# Mutating a nanobody against an ArsR family regulator

The starting design is a nanobody modelled against an ArsR family transcriptional regulator from Thermodesulfobacteriota. All structures and binding effects here are computed, and none is an experimental finding.

Target sequence: METLAFFFKALADPTRLRILRCLTHGELCVCDIMAALDMPQSTVSRHLATLRHAGLVAGRRGGKWMYYRLAEQDSHLAGSVAEMLTGPGSPLHDFPEARGDESRLRHHFETKDAAKCD

Starting nanobody, numbered sequentially along the chain: QVQLVESGGGLVQAGGSLRLSCAASGSTGGDNSMGWYRQAPGKERELVAAIDSDGFPDYADSVKGRFTISRDNAKNTVYLQMNSLKPEDTAVYYCNFDRLISVGGRARGENYWGKGTPVTVSS

Predicted complex (target, then binder):
Amino acid sequence: METLAFFFKALADPTRLRILRCLTHGELCVCDIMAALDMPQSTVSRHLATLRHAGLVAGRRGGKWMYYRLAEQDSHLAGSVAEMLTGPGSPLHDFPEARGDESRLRHHFETKDAAKCD
Amino acid sequence: QVQLVESGGGLVQAGGSLRLSCAASGSTGGDNSMGWYRQAPGKERELVAAIDSDGFPDYADSVKGRFTISRDNAKNTVYLQMNSLKPEDTAVYYCNFDRLISVGGRARGENYWGKGTPVTVSS
């Protein structure tokens, strides 16, 4: 019960839901997420750590950059919840914050400095 | 993978109207944003108006109330109705198609531009 309770607690935050929605597009580095949410690195990294500890995201090192993706779930219950929230037809796309986050992420990729993560 | 064909530009007197069209063809499926940017000589390219595939528009402050963007998803075509035109609206207008895609599991931007259609507003 403790692991499952922490999984739901990690979902119960607007910023973490916005991060999960951004990751439905695929793997992103921390700078991409910062741009999408218009938030400082310290805030984004703290939320990513919570999501990672709850098993909702996975990180990997790609050179000097950290990349994050939606994690596969190892229980049927956690898998069903993750599929509802982040799979095809995700309701997270319908919230007003999603339009702003989407627009900032698109703009970020248009203007992304070649010295940043690829 | 996406080709954009603009039309409707030209010369018009101040206070007049023009309607720009941009048809997108090729791999145009999924959520995306289409719109118009403009560039006057010696200036940077700037957003004029954009509209996402759900029909939600965004306008530059300088054109609000005068320009209206609309979209026909069945034809993959975006329209810009430009009313009450001013000499400062003179520019080359570029159609833009923009979306987020996954390449090798990584999220990436994919961006396409039209060749541009000149608009001249004489005083």

CDR3 makes most of the contacts. Binder L100 rests against target H25 and the helical residues E102, L105, R106 and F109, while binder G105 and A107 form backbone hydrogen bonds with target strand residue E27. Binder D98 pairs with target R106, and F56 in CDR2 lies against target R99. Every mutation below is in the binder.

## 1. D58->E, N96->L and R106->K

D58 in CDR2 has no stable contact, and N96 in CDR3 grazes target E110. Binder R106, also in CDR3, forms salt bridges with target E27 and D118. With these mutations, predicted binding goes up, and the variant becomes the running best.

E58 hydrogen-bonds to target S103, plausibly through its longer reach, while L96 still grazes E110. K106 loses both salt bridges and remains near the like-charged target R60, so those bridges seem dispensable.

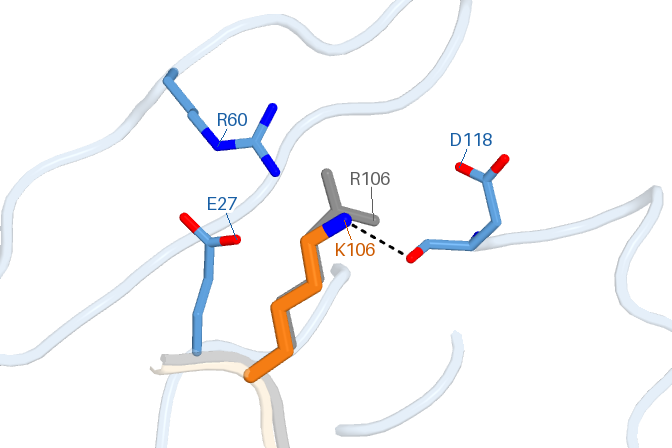
Binder R106->K near target E27, R60 and D118, with the old side chain gray, the new one orange and target residues blue. The close-ups each come from a single predicted structure, whose polar contacts are dashed; the discussion ignores those that don't recur across predictions.

## 2. S102->G, G105->Y and A107->S

In CDR3, S102 brushes target H25 and G26. G105 and A107 bond to the target E27 backbone, with A107 also nestled against H25, G26 and L28. Predicted affinity falls far below that of the running best.

No reliable pose emerges. Glycine permits backbone shapes that other residues resist, so replacing G105 may disrupt the pairing with the strand.

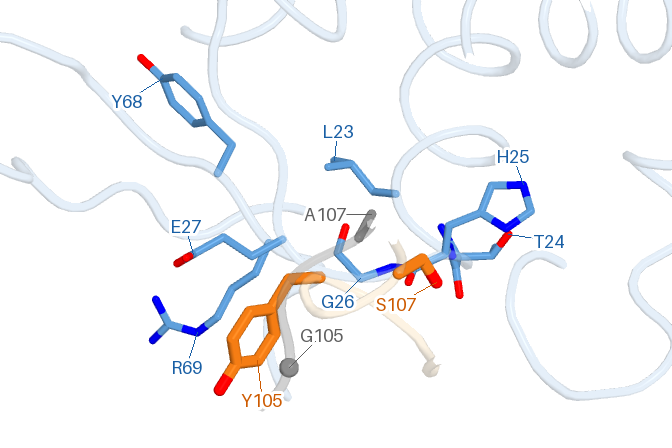
A107->S and G105->Y overlaid on the earlier pose, near target H25, G26 and E27.

## 3. L96->N and L100->S

L96 lightly contacts target E110, and L100 fills the patch between target H25 and the helix. The predicted verdict is a severely impaired binder.

The model cannot place it with confidence. Since the starting design docks with N96, the likelier cause is serine, too small and polar to replace leucine's hydrophobic contact.

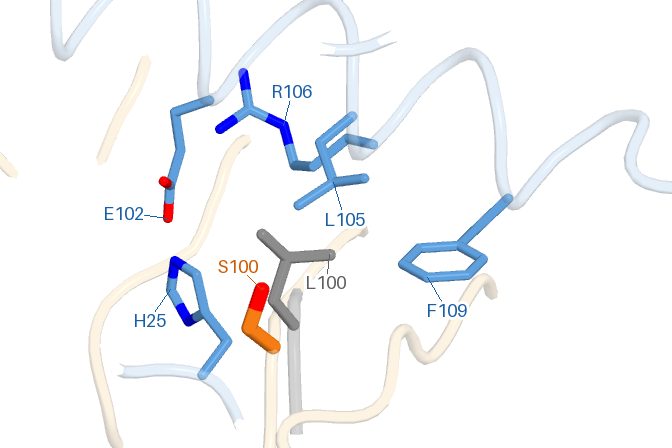
L100->S overlaid on the earlier pose, among target H25, L105, R106 and F109.

## 4. T28->I, D98->F and G105->K

T28 in CDR1 makes no lasting contact, D98 pairs with target R106, and G105 bonds to the target strand. These mutations are expected to weaken binding greatly.

The pose becomes uncertain. An aromatic ring may fit poorly between target R106 and E110, but the glycine is also lost, so the cause is unresolved.

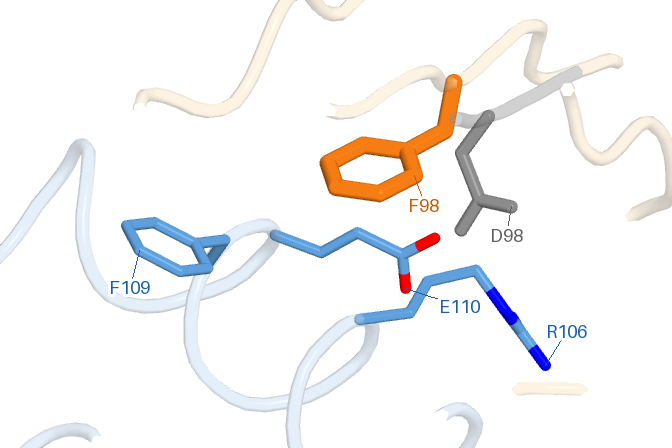
D98->F beside target R106, F109 and E110.

## 5. E58->D, D98->V and R108->Y

E58 bonds to target S103, D98 pairs with target R106, and R108 in CDR3 skims target F109. According to the prediction, this variant binds far worse than the running best.

No dependable pose is found. Aspartate may fall short of S103, and valine offers no polar group to the charged residues around position 98.

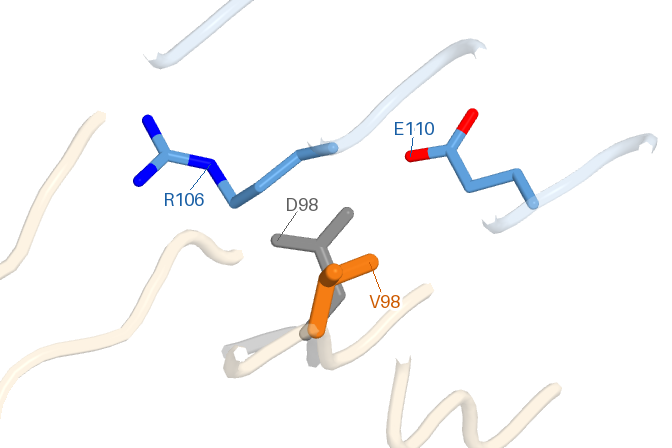
D98->V beside target R106 and E110.

## 6. I101->D and G105->R

I101 in CDR3 only brushes target H25, while G105 bonds to target E27. When both become charged, predicted binding drops sharply.

The placement is again unreliable. This fits a need for glycine at 105, although a charge next to the hydrophobic L100 could also be costly.

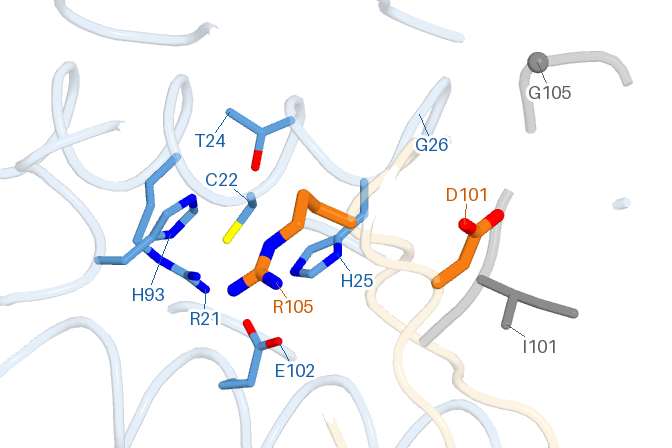
G105->R and I101->D overlaid on the earlier pose, near target T24, H25, G26 and E102.

## 7. L96->K and A107->S

L96 grazes target E110, and A107 sits against the target strand. Predicted affinity decreases relative to the running best.

K96 gains a salt bridge with E110, and S107 keeps alanine's contacts while adding target F109. However, binder framework residue Y37 loses its hydrogen bonds to target H107 and E110, and binder S33 leaves target R106. These losses may outweigh the gains.

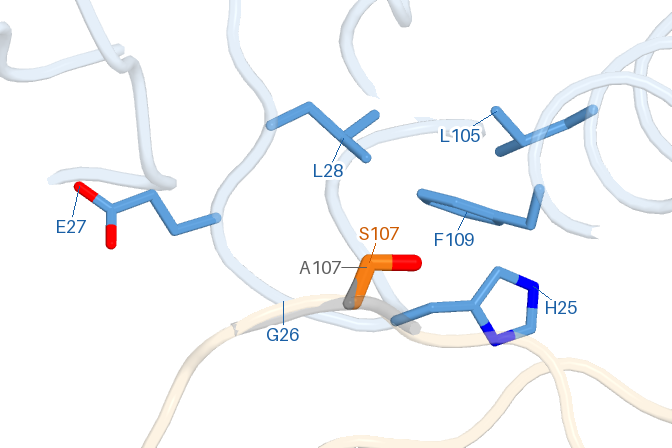
A107->S among target H25, G26, E27, L28 and F109.

## 8. E58->D and A107->V

E58 bonds to target S103, and A107 tucks against target H25, G26 and L28. The prediction is an impaired binder.

Its pose is uncertain. Branched valine may crowd the backbone pairing with target E27, or the shorter acid may lose its hydrogen bond.

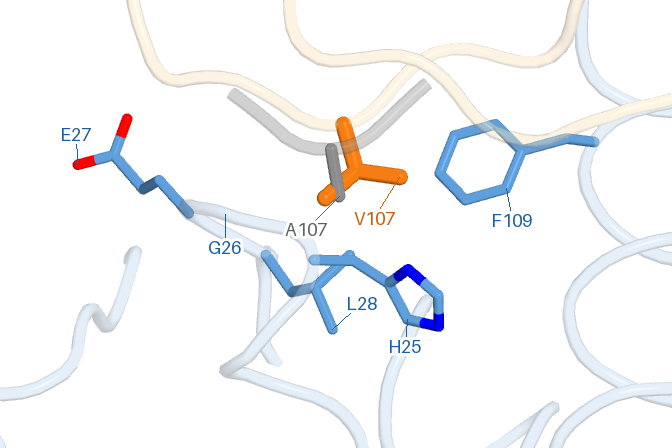
A107->V beside target H25, G26, E27 and L28.

## 9. L100->N, A107->G and R108->F

L100 occupies the hydrophobic patch, A107 lies on the target strand, and R108 skims target F109. The combination is expected to weaken binding substantially.

The model settles on no trustworthy pose. Asparagine is polar and glycine lacks alanine's methyl group, so both neighboring sites probably lose nonpolar contact.

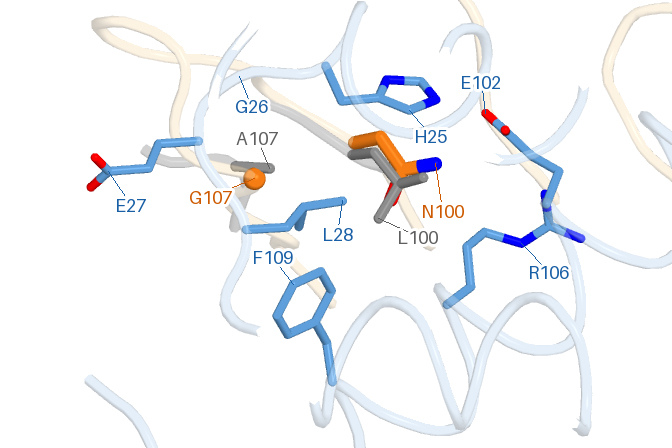
L100->N and A107->G overlaid on the earlier pose, near target H25, L28, R106 and F109.

## 10. L100->I and R108->Q

L100 touches target H25, E102, L105, R106 and F109, whereas R108 only skims F109. The variant is predicted to bind better than the running best, and replaces it.

I100 keeps all of these contacts except E102, and Q108 still skims F109. Isoleucine preserves the hydrophobic bulk, but the contacts do not explain the gain.

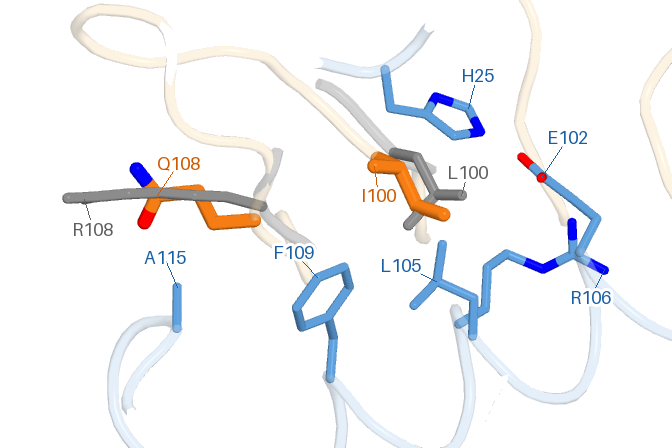
L100->I and R108->Q with target H25, E102, L105, R106 and F109.

## 11. S33->R, F56->L and I101->L

S33 in CDR1 rests against target R106, F56 against target R99, and I101 brushes target H25. With these mutations, predicted binding goes down.

Both leucines keep the old contacts. R33 brings a positive charge next to target R106, and binder E58 loses a hydrogen bond to target H107. Charge repulsion is a plausible cause.

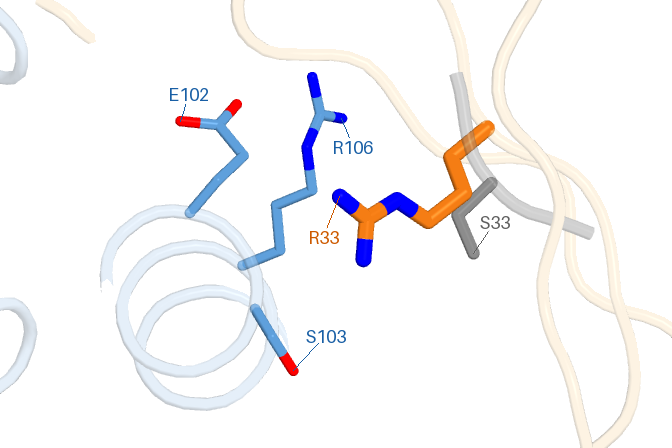
S33->R near target E102, S103 and R106.

## 12. D98->Y and G105->E

D98 forms a salt bridge with target R106 but lies near the like-charged E110, and G105 bonds to the target strand. Computed affinity decreases steeply.

No convincing pose results. As in variant 4, an aromatic at 98 accompanies loss of the glycine, so their effects cannot be separated.

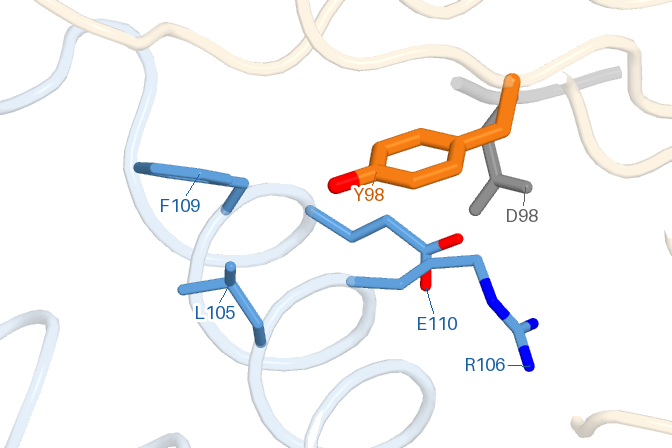
D98->Y beside target L105, R106, F109 and E110.

## 13. S33->R, L96->Q and I100->V

S33 touches target R106, L96 grazes target E110, and I100 fills the hydrophobic patch. The predicted verdict is a much poorer binder.

V100 keeps isoleucine's partners and Q96 bonds to E110, but R33 again faces a like charge. Binder Y37 loses its bond to E110, and binder E58 loses those to target S103 and H107. The polar network along the helix appears disturbed.

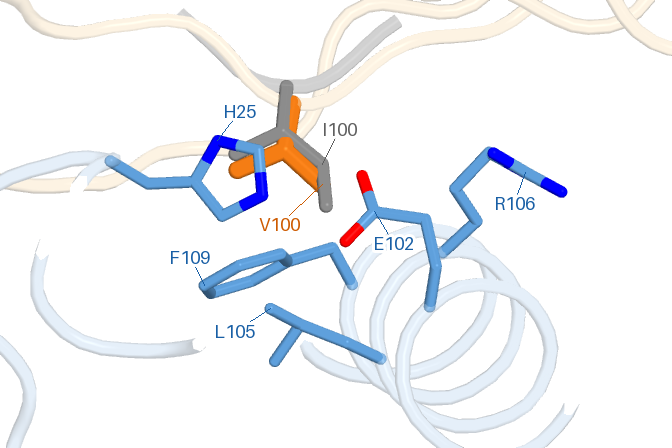
I100->V among target H25, L105, R106 and F109.

## 14. S102->Q and A107->Y

S102 lightly touches target H25 and G26, where A107 sits closely. These mutations are expected to weaken binding markedly.

The model finds no secure placement. Tyrosine is probably too large for a position held so near the target backbone.

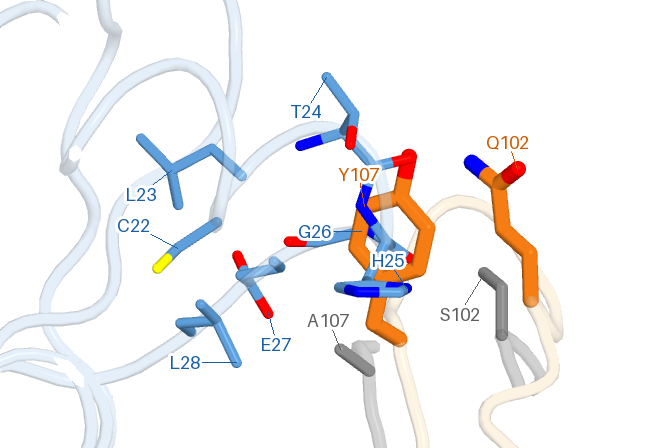
A107->Y and S102->Q overlaid on the earlier pose, near target H25, G26, E27 and L28.

## 15. S33->Y and I100->V

S33 lies against target R106, which I100 also contacts. By prediction, the variant binds far worse than the running best.

Its pose is unreliable. Because V100 stays docked in variant 13, crowding by tyrosine is the stronger suspect, though valine may underfill the patch.

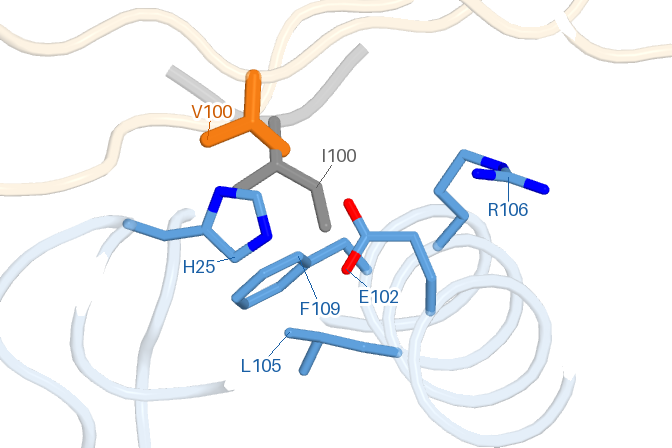
I100->V overlaid on the earlier pose, among target H25, L105, R106 and F109.

## 16. S33->A, I101->V and G109->V

S33 touches target R106, I101 brushes target H25, and G109 in CDR3 grazes target F109. Predicted binding goes up, making this the running best.

A33 and V101 keep the old contacts, while V109 settles against target F109 and E110. Binder D54 gains a salt bridge with target R99, and binder N111 bonds to E110 as Y37 lets go of it. The gain cannot be assigned to one mutation.

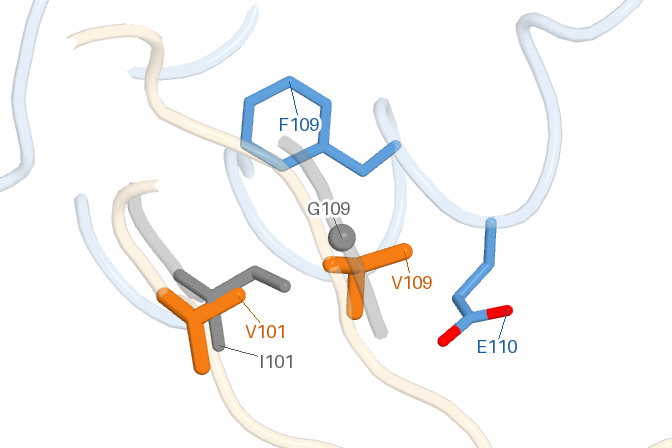
G109->V and I101->V, with target F109 and E110.

## 17. D98->T and V109->G

D98 pairs with target R106 but also presses against the like-charged E110, and V109 contacts target F109 and E110. Predicted affinity rises greatly, and both mutations are kept.

T98 rests against R106 and E110 without a salt bridge, and G109 again just grazes F109. Binder Y37 regains its bond to E110 as N111 loses its own, and now lies against target E110 and T111. A small, neutral, polar residue at 98 plausibly relieves repulsion, though the restored glycine may contribute.

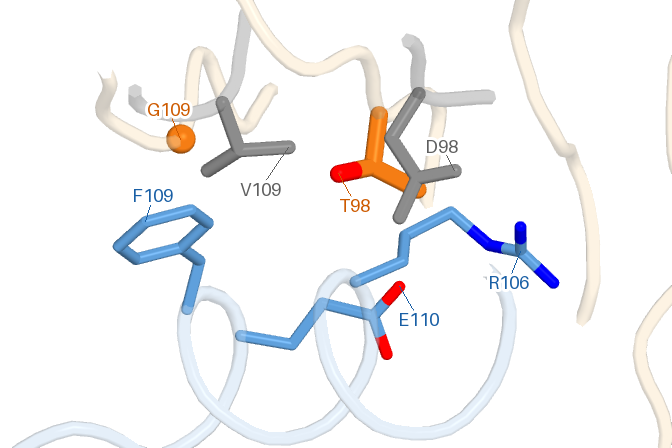
D98->T and V109->G beside target R106, F109 and E110.

## The final design

Variant 17 is the best overall, with a confidently modelled interface and far stronger predicted binding than the start. It carries S33->A, D58->E, N96->L, D98->T, L100->I, I101->V, R106->K and R108->Q.

Final sequence: QVQLVESGGGLVQAGGSLRLSCAASGSTGGDNAMGWYRQAPGKERELVAAIDSDGFPEYADSVKGRFTISRDNAKNTVYLQMNSLKPEDTAVYYCLFTRIVSVGGKAQGENYWGKGTPVTVSS

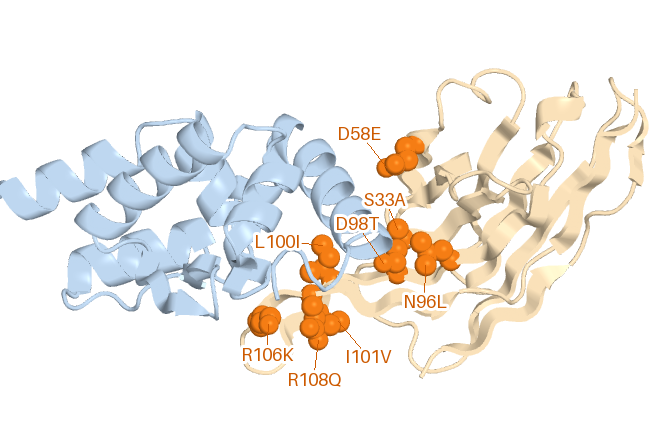
The final complex, with the target pale blue, the binder pale orange and side chains that differ from the start as orange spheres.

## What the target wants from a binder

The predictions favor isoleucine or leucine at binder position 100, against target H25, L105, R106 and F109, together with G105 and A107 pairing with the target E27 backbone. Along the helix, they favor a small residue at binder 33, leucine at 96 and neutral, polar threonine at 98. Binder Y37 bonds to target H107 and E110, and binder E58 reaches target S103 and R106. Binder D52, D54 and F56 surround target R99.

Predicted binding is poorer in variants with arginine or tyrosine at 33, a small or polar residue at 100, an aromatic or valine at 98, or any tested replacement of G105 or A107. Because these mutations always come with others, each preference is an inference. Extra salt bridges are no guarantee of improvement, and the predictions favor a close fit that preserves the surrounding hydrogen bonds.